User: A phenylalanine stands out on a strand at this site, with lysines, a methionine and an arginine for neighbours. The target is a thioredoxin-dependent peroxiredoxin from Bacteroidota, and the design is a 69-residue minibinder.

Target: MNIKVGEKLPEFELPNEKEEFVSNNSLLGSKYVLFFYPKDDSPGCTKEACSIRDNFRDIKKRGYKIFGVSPDKSKKHQKFIDKYEFQYSLLADTEKKMIMDFGLWGPKKFMGREITGVYRTTVIVDENGVVSSIIKKVVTKSHGEQILAELDAIEADSASVS

Starting design: GPLRTYRRGLRRFLAAKREIFPDGDDPELERTFEEIFQNIINELFNGEISDDQADQKVTEQIEFFAENF

Folding the sequences together gives this model.
């Protein structure tokens, strides 16, 4: 993994589901959540995205934008959003450049095999483009709640600095 | 028996395959998923694992792929 809490993210610039480009520069001044997942409309990814959808209002109230990231094309992202009524955007990393630059592409071992894919990971970023937190152990069906708990921890740490 | 366990596992495997690989956009990963199932079935019929162990391995395979892909 090539990202660390307290450091700026690697540069990225990707189209969303409407083919509108989103980048580090375009997001400066905004807090945001990036959740990396393997594939649109797969069982685990659907649980994760729906959990975030069900908690969207609370995350937005904390001042955070939300972006999902996968290798799927913008058109497939739009279908996924329409099917499940997501209120947030999905970024199309079709060349896996962002995923690889973040160090989120790699092997998983299963039954004596090495199977390569996206590491399901969530990154919380402050308004200066600096990583506030990284969630490595994603619980798909309750991931929205995981994010809110992490936001509580970030805010508690900020309040105790004096 | 092994034959009934195989038939149950095959139904579960085919249903999961349709759900995990609906688009056919990753044929190499789909082939890997198929090969793992075939290895479990070979172990069952070779007497290397029990019916219950085969059922559990099929469950583990389906859950791993659903979560990770």

How do they meet?

Advisor: All structures and outcomes here are computed rather than measured, with each effect judged by comparing predicted interfaces. That phenylalanine is target F110, which forms a nonpolar patch with M111 and I115. The binder covers it with T32, I36, K57, Q61, F64, F65 and F69. Binder E19, I20 and A66 rest against target P43, while the binder's loop residues D23 and D25 face target K39 and K76. The best design so far is the template for each new one.

User: Is the T32→E variant a stronger binder than the starting design?

Advisor: No, it is predicted to be about equivalent, so the template stays. In the second helix, T32 lies against target I115, whereas glutamate forms a salt bridge with target R113. Exchanging a nonpolar contact for an ionic one may be a roughly even trade.

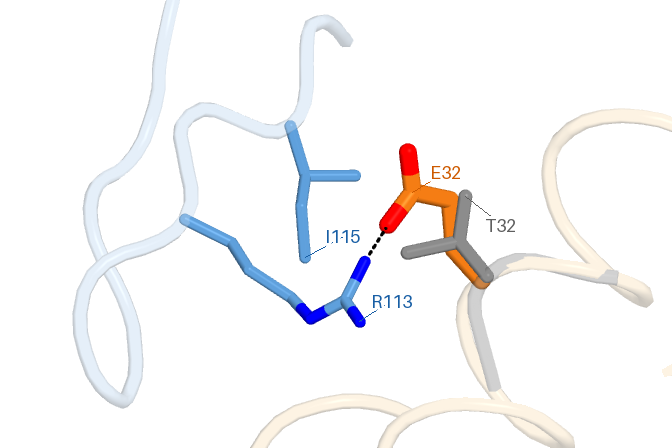
T32→E beside target R113 and I115, with the old side chain gray, the new one orange and target residues blue. In every panel, a dashed line is a polar contact in that particular model; the text counts only contacts that most of the models share.

User: Is the D26→R variant worse at binding than the template?

Advisor: No, it is predicted to be far better, and it becomes the template. The loop aspartate has no lasting target contact. Arginine lies along target K39 despite their shared charge, and binder D23 gains a salt bridge to that lysine, although I20 loses its backbone hydrogen bond there. The long side chain may supply packing while easing repulsion within an acidic loop.

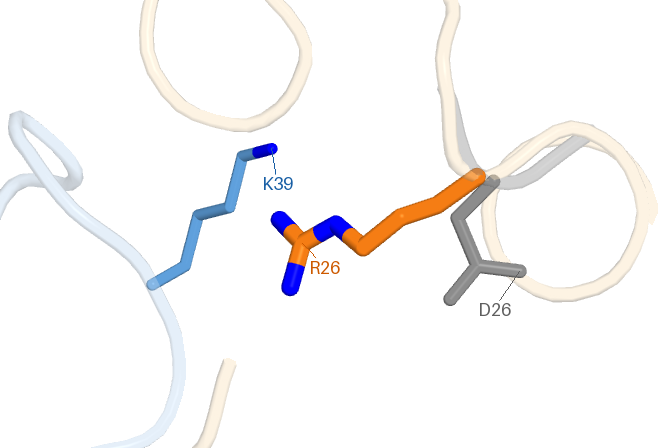
D26→R beside target K39.

User: Does binding survive E19→A with R26→D intact?

Advisor: No, predicted binding weakens greatly. Position 19, in the first helix, only grazes target D41, S42 and P43 with either side chain. Restoring D26 removes both the arginine's packing and D23's salt bridge at target K39. That reverses the previous gain, which could account for the loss without any effect from alanine.

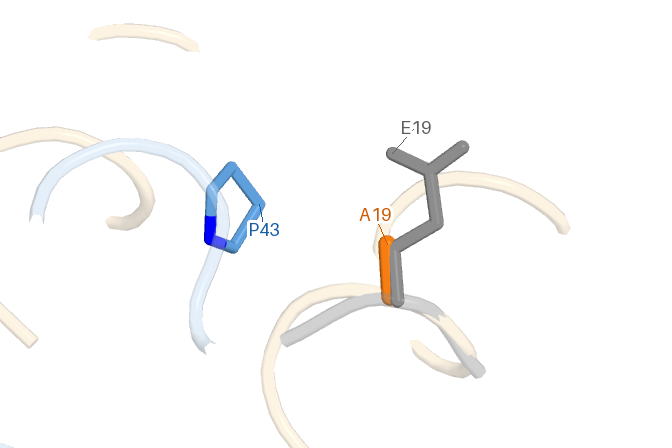
E19→A beside target P43.

User: Does D25→L with F64→P make a stronger binder?

Advisor: No, a far weaker one in the prediction, with no reliable placement on the target. In the template, D25 pairs with target K39 and K76, and F64, in the third helix, leans on target F110. Leucine cannot form salt bridges, and proline tends to disrupt helices, so either replacement could be responsible.

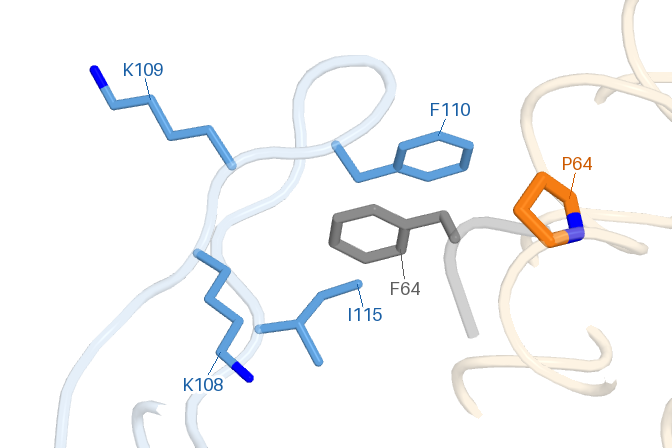
F64→P laid onto the template's pose, with target K108, K109, F110 and I115.

User: Is the design with E19→K and K57→I worse at binding?

Advisor: Yes, it is predicted to be much worse. K19 remains at the fringe near target P43, and I57, in the third helix, touches target M111 as the lysine does. Binder F64 even adds contacts with target K108 and K109, so the contacts do not explain the loss.

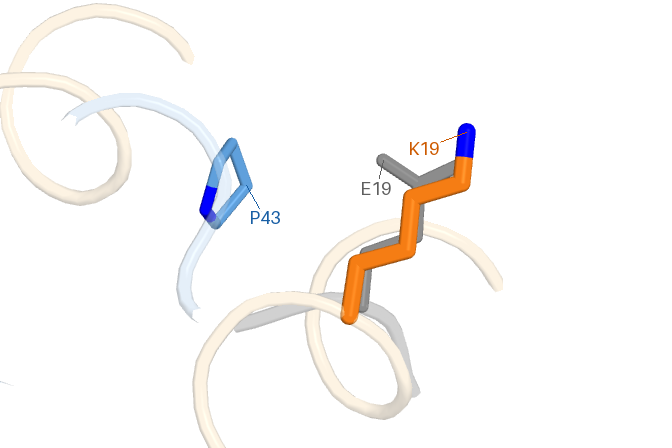
E19→K beside target P43.

User: Does binding survive F69→Y intact?

Advisor: No, modelled binding weakens sharply. The binder's terminal phenylalanine sits against target I115. Tyrosine gives up that contact and makes a backbone hydrogen bond to target S42, while binder R26 leaves target K39. The only chemical addition is a hydroxyl, which suggests this spot has little tolerance for extra length or polarity.

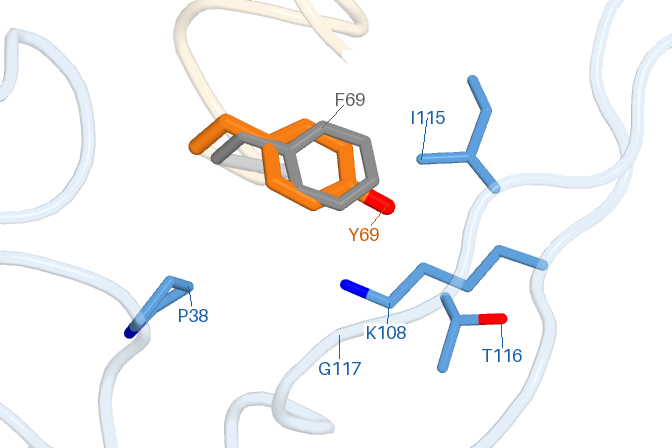
F69→Y among target P38, K108, I115, T116 and G117.

User: Is the variant with I40→M and F64→L a stronger binder?

Advisor: No, it is predicted to be far weaker, and its position on the target is uncertain. In the template, I40 in the second helix has no consistent partner, while F64 meets target F110. Leucine suits a helix, unlike the earlier proline, so the missing aromatic ring is a plausible common cause. Neither design changes F64 alone, however.

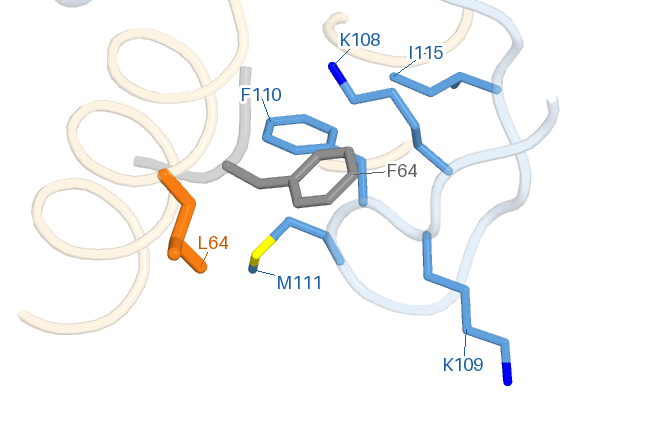
F64→L with target K108, K109, F110, M111 and I115.

User: Do D23→E and E60→F make binding worse?

Advisor: Yes, the prediction is worse. E23 keeps the salt bridges to target K39 and K76. In the third helix, E60 only brushes the nonpolar patch, whereas F60 settles against target F110. These contacts offer no clear reason for the decline, and they show that added packing need not improve a design.

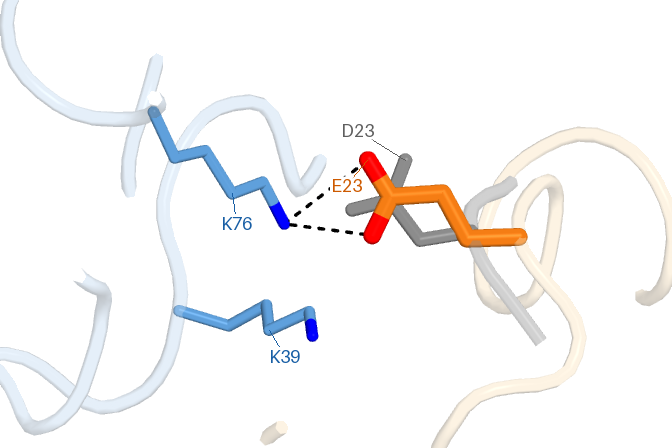
D23→E beside target K39 and K76.

User: Does binding hold up under E19→L and F65→Y?

Advisor: No, it is predicted to fall steeply. L19 stays marginal near target P43, and Y65, in the third helix, retains phenylalanine's contact with target I115. Placing a hydroxyl in nonpolar surroundings may be costly, but the contacts are unchanged and neither replacement is isolated.

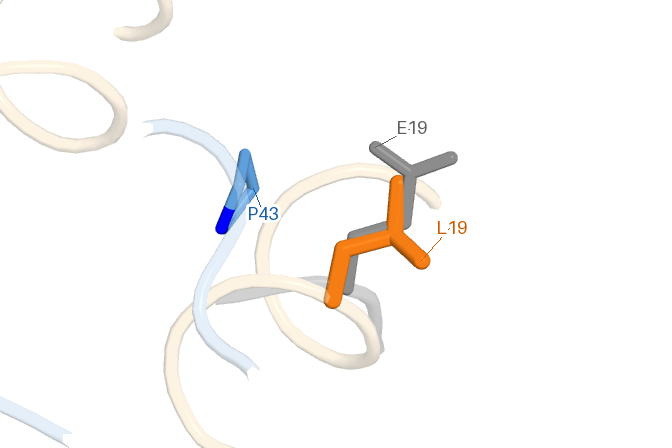
E19→L beside target P43.

User: Is the design with N39→I and F69→L stronger?

Advisor: No, its computed binding is much weaker. In the second helix, N39 skims target R113, while I39 reaches target M111. L69, like the earlier tyrosine, loses target I115 and makes a backbone hydrogen bond to target S42. Binder I20 and K57 also lose their packing. The resemblance points toward position 69, though I39 may contribute.

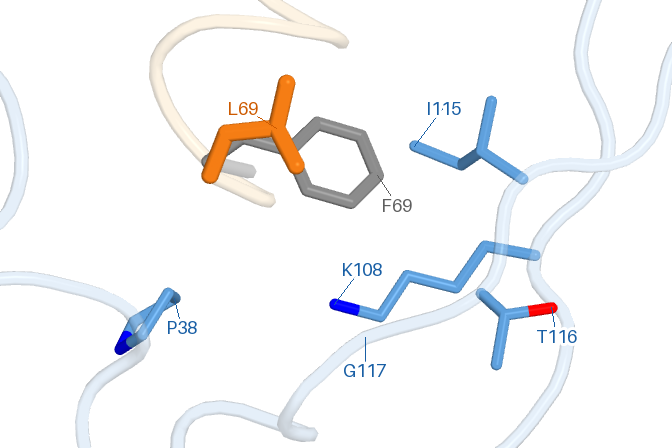
F69→L among target P38, K108, I115, T116 and G117.

User: Is the variant with T32→E and Q61→A worse at binding?

Advisor: No, it is predicted to be better, and both replacements enter the template. E32 again exchanges packing against target I115 for a salt bridge with target R113. In the third helix, A61 keeps glutamine's contact with target F110. Alanine favors helices and may suit that ring better than a polar amide. T32→E alone makes little difference in the starting design, so the gain plausibly comes from A61 or the combination.

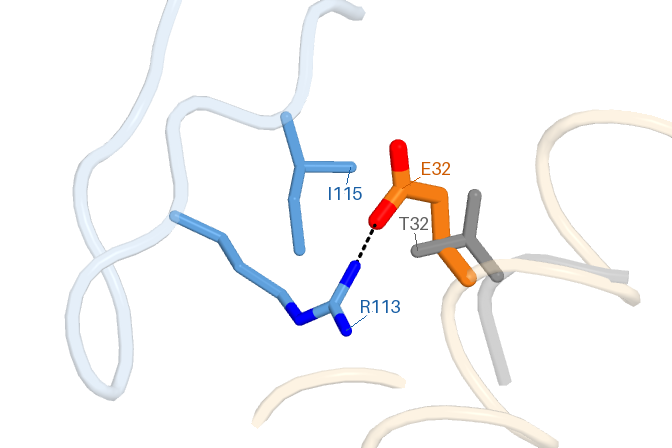
T32→E beside target R113 and I115.

User: Does binding survive I36→Q and A66→W intact?

Advisor: No, it weakens greatly in the prediction, and no dependable arrangement emerges. In the template, I36 in the second helix lies against target F110 and R113. A66, in the third, touches target P43 and shares a backbone hydrogen bond with target G44. Glutamine puts a polar group on the patch, and tryptophan may obstruct the close backbone approach. Either could spoil the fit.

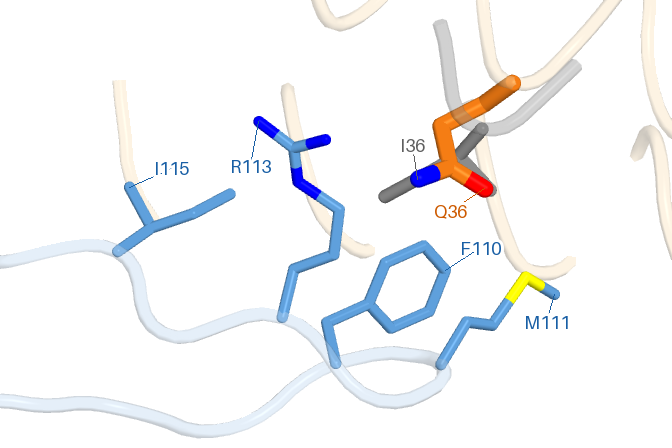
I36→Q with target F110, M111, R113 and I115.

User: Do P22→K and N68→E give a stronger binder?

Advisor: Yes, it is predicted to be stronger, and both carry forward. The loop proline has no regular partner, whereas K22 forms a salt bridge with target D41 and hydrogen bonds to its backbone, despite target K83 nearby. At the end of the third helix, N68 hydrogen bonds to target K108, and E68 makes a salt bridge and a backbone hydrogen bond there. Both new charges complement the target, so their contributions cannot be separated.

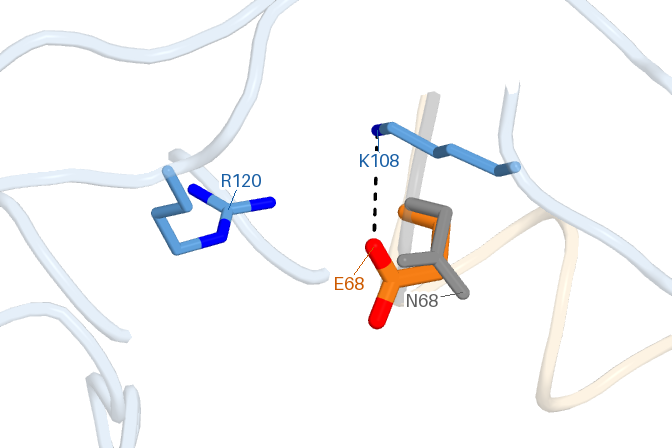
N68→E beside target K108 and R120.

User: Is the design with R26→D and E68→D worse?

Advisor: Yes, predicted binding is far worse. D26 scarcely reaches target K39, where arginine packs. D68 keeps the backbone hydrogen bond to target K108 but loses the salt bridge, perhaps because aspartate is shorter. Since D26 alone is already costly, the effect of D68 is uncertain.

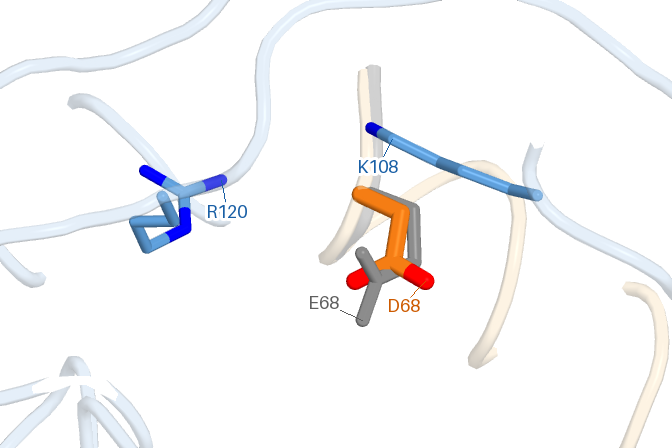
E68→D beside target K108 and R120.

User: Does binding withstand K22→R and I36→Y?

Advisor: No, it is expected to weaken greatly. R22 preserves the salt bridge and hydrogen bond to target D41. Y36 keeps isoleucine's partners, adds target M111 and I115, and hydrogen bonds to the backbone of target F110. However, binder A61 loses contact with that phenylalanine. The larger ring may disturb neighbouring packing, although R22 could share the blame.

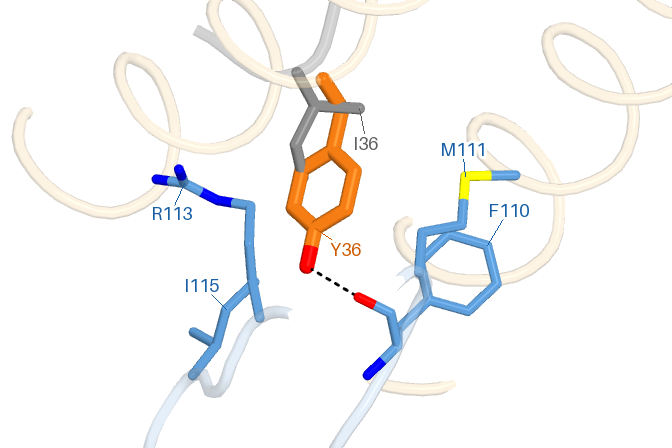
I36→Y among target F110, M111, R113 and I115.

User: Is the variant with E67→R and F69→I a stronger binder?

Advisor: No, it is predicted to be weaker. In this template, E67 in the third helix forms a salt bridge with target K47 and a hydrogen bond with target T140. Arginine loses both and brings positive charge near target R120, though it keeps the backbone bond there and adds a hydrogen bond to target V138. I69 still touches target I115 but lacks phenylalanine's contact with target K108. Repulsion and reduced packing may both matter.

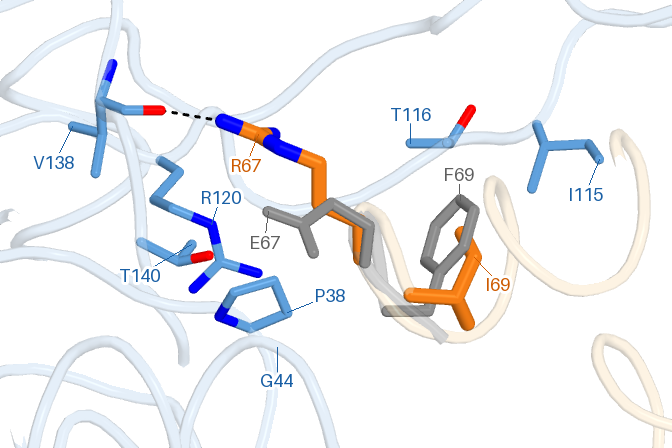
E67→R and F69→I with target P38, G44, I115, T116, R120, V138 and T140.

User: Is binding worse with R26→D and E67→D?

Advisor: Yes, far worse in the prediction. Again the arginine's packing and D23's salt bridge at target K39 disappear. D67 retains the backbone hydrogen bond to target R120 but misses target K47 and T140. That suggests reach matters as well as charge, although D26 could explain the decline by itself.

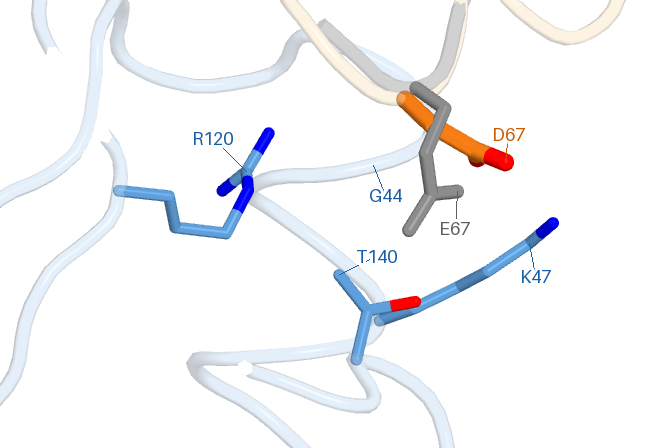
E67→D with target G44, K47, R120 and T140.

User: Does binding survive K22→Y intact?

Advisor: Yes, predicted binding is about the same, and the template keeps K22. Tyrosine gives up the salt bridge to target D41, but it rests against target K39 and D41, hydrogen bonds to the backbone of target D40, and avoids the like charge near target K83. These changes appear to balance.

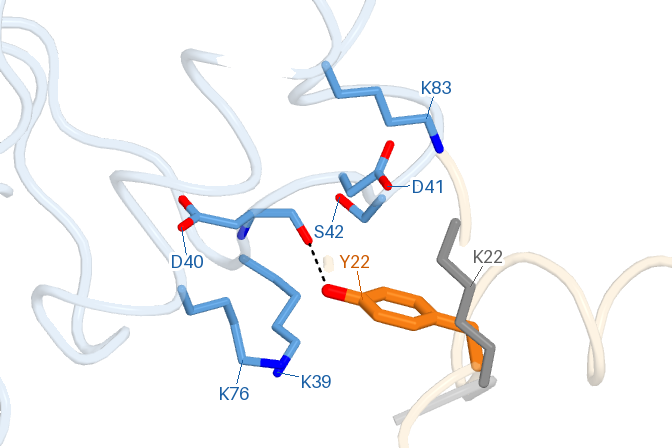
K22→Y with target K39, D40, D41, S42, K76 and K83.

User: Which design is best overall?

Advisor: The one carrying P22→K, D26→R, T32→E, Q61→A and N68→E. It is predicted to bind far better than the start, with a confidently modelled interface.

Final design: GPLRTYRRGLRRFLAAKREIFKDGDRPELEREFEEIFQNIINELFNGEISDDQADQKVTEAIEFFAEEF

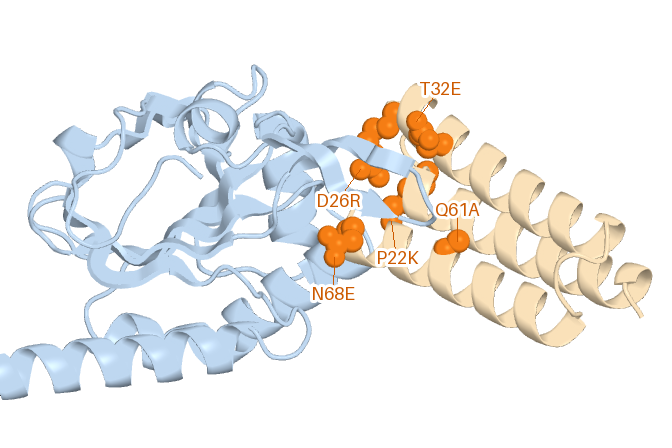
The whole complex, with the target pale blue, the binder pale orange and side chains that differ from the start as orange spheres.

User: What does this target want from a binder?

Advisor: The predictions favor closely fitted nonpolar side chains over target F110, M111 and I115, supplied by binder I36, A61, F64, F65 and F69. Binder I20 and the small A66 cover target P43. Around these, they favor acids that reach the target's basic residues: D23 and D25 toward K39 and K76, E32 and E35 toward R113, E67 toward K47, and E68 toward K108. The clearest single gain is binder R26 against target K39, so charge matching alone is an incomplete guide. Binder position 22 accepts lysine or tyrosine beside target D41.

The predictions most directly disfavor aspartate at binder position 26 and tyrosine at 69. Paired replacements also argue, less firmly, against removing the rings at 64 and 69, adding bulk or polarity at 36, 65 or 66, shortening the acids at 67 and 68, or reversing the charge at 67.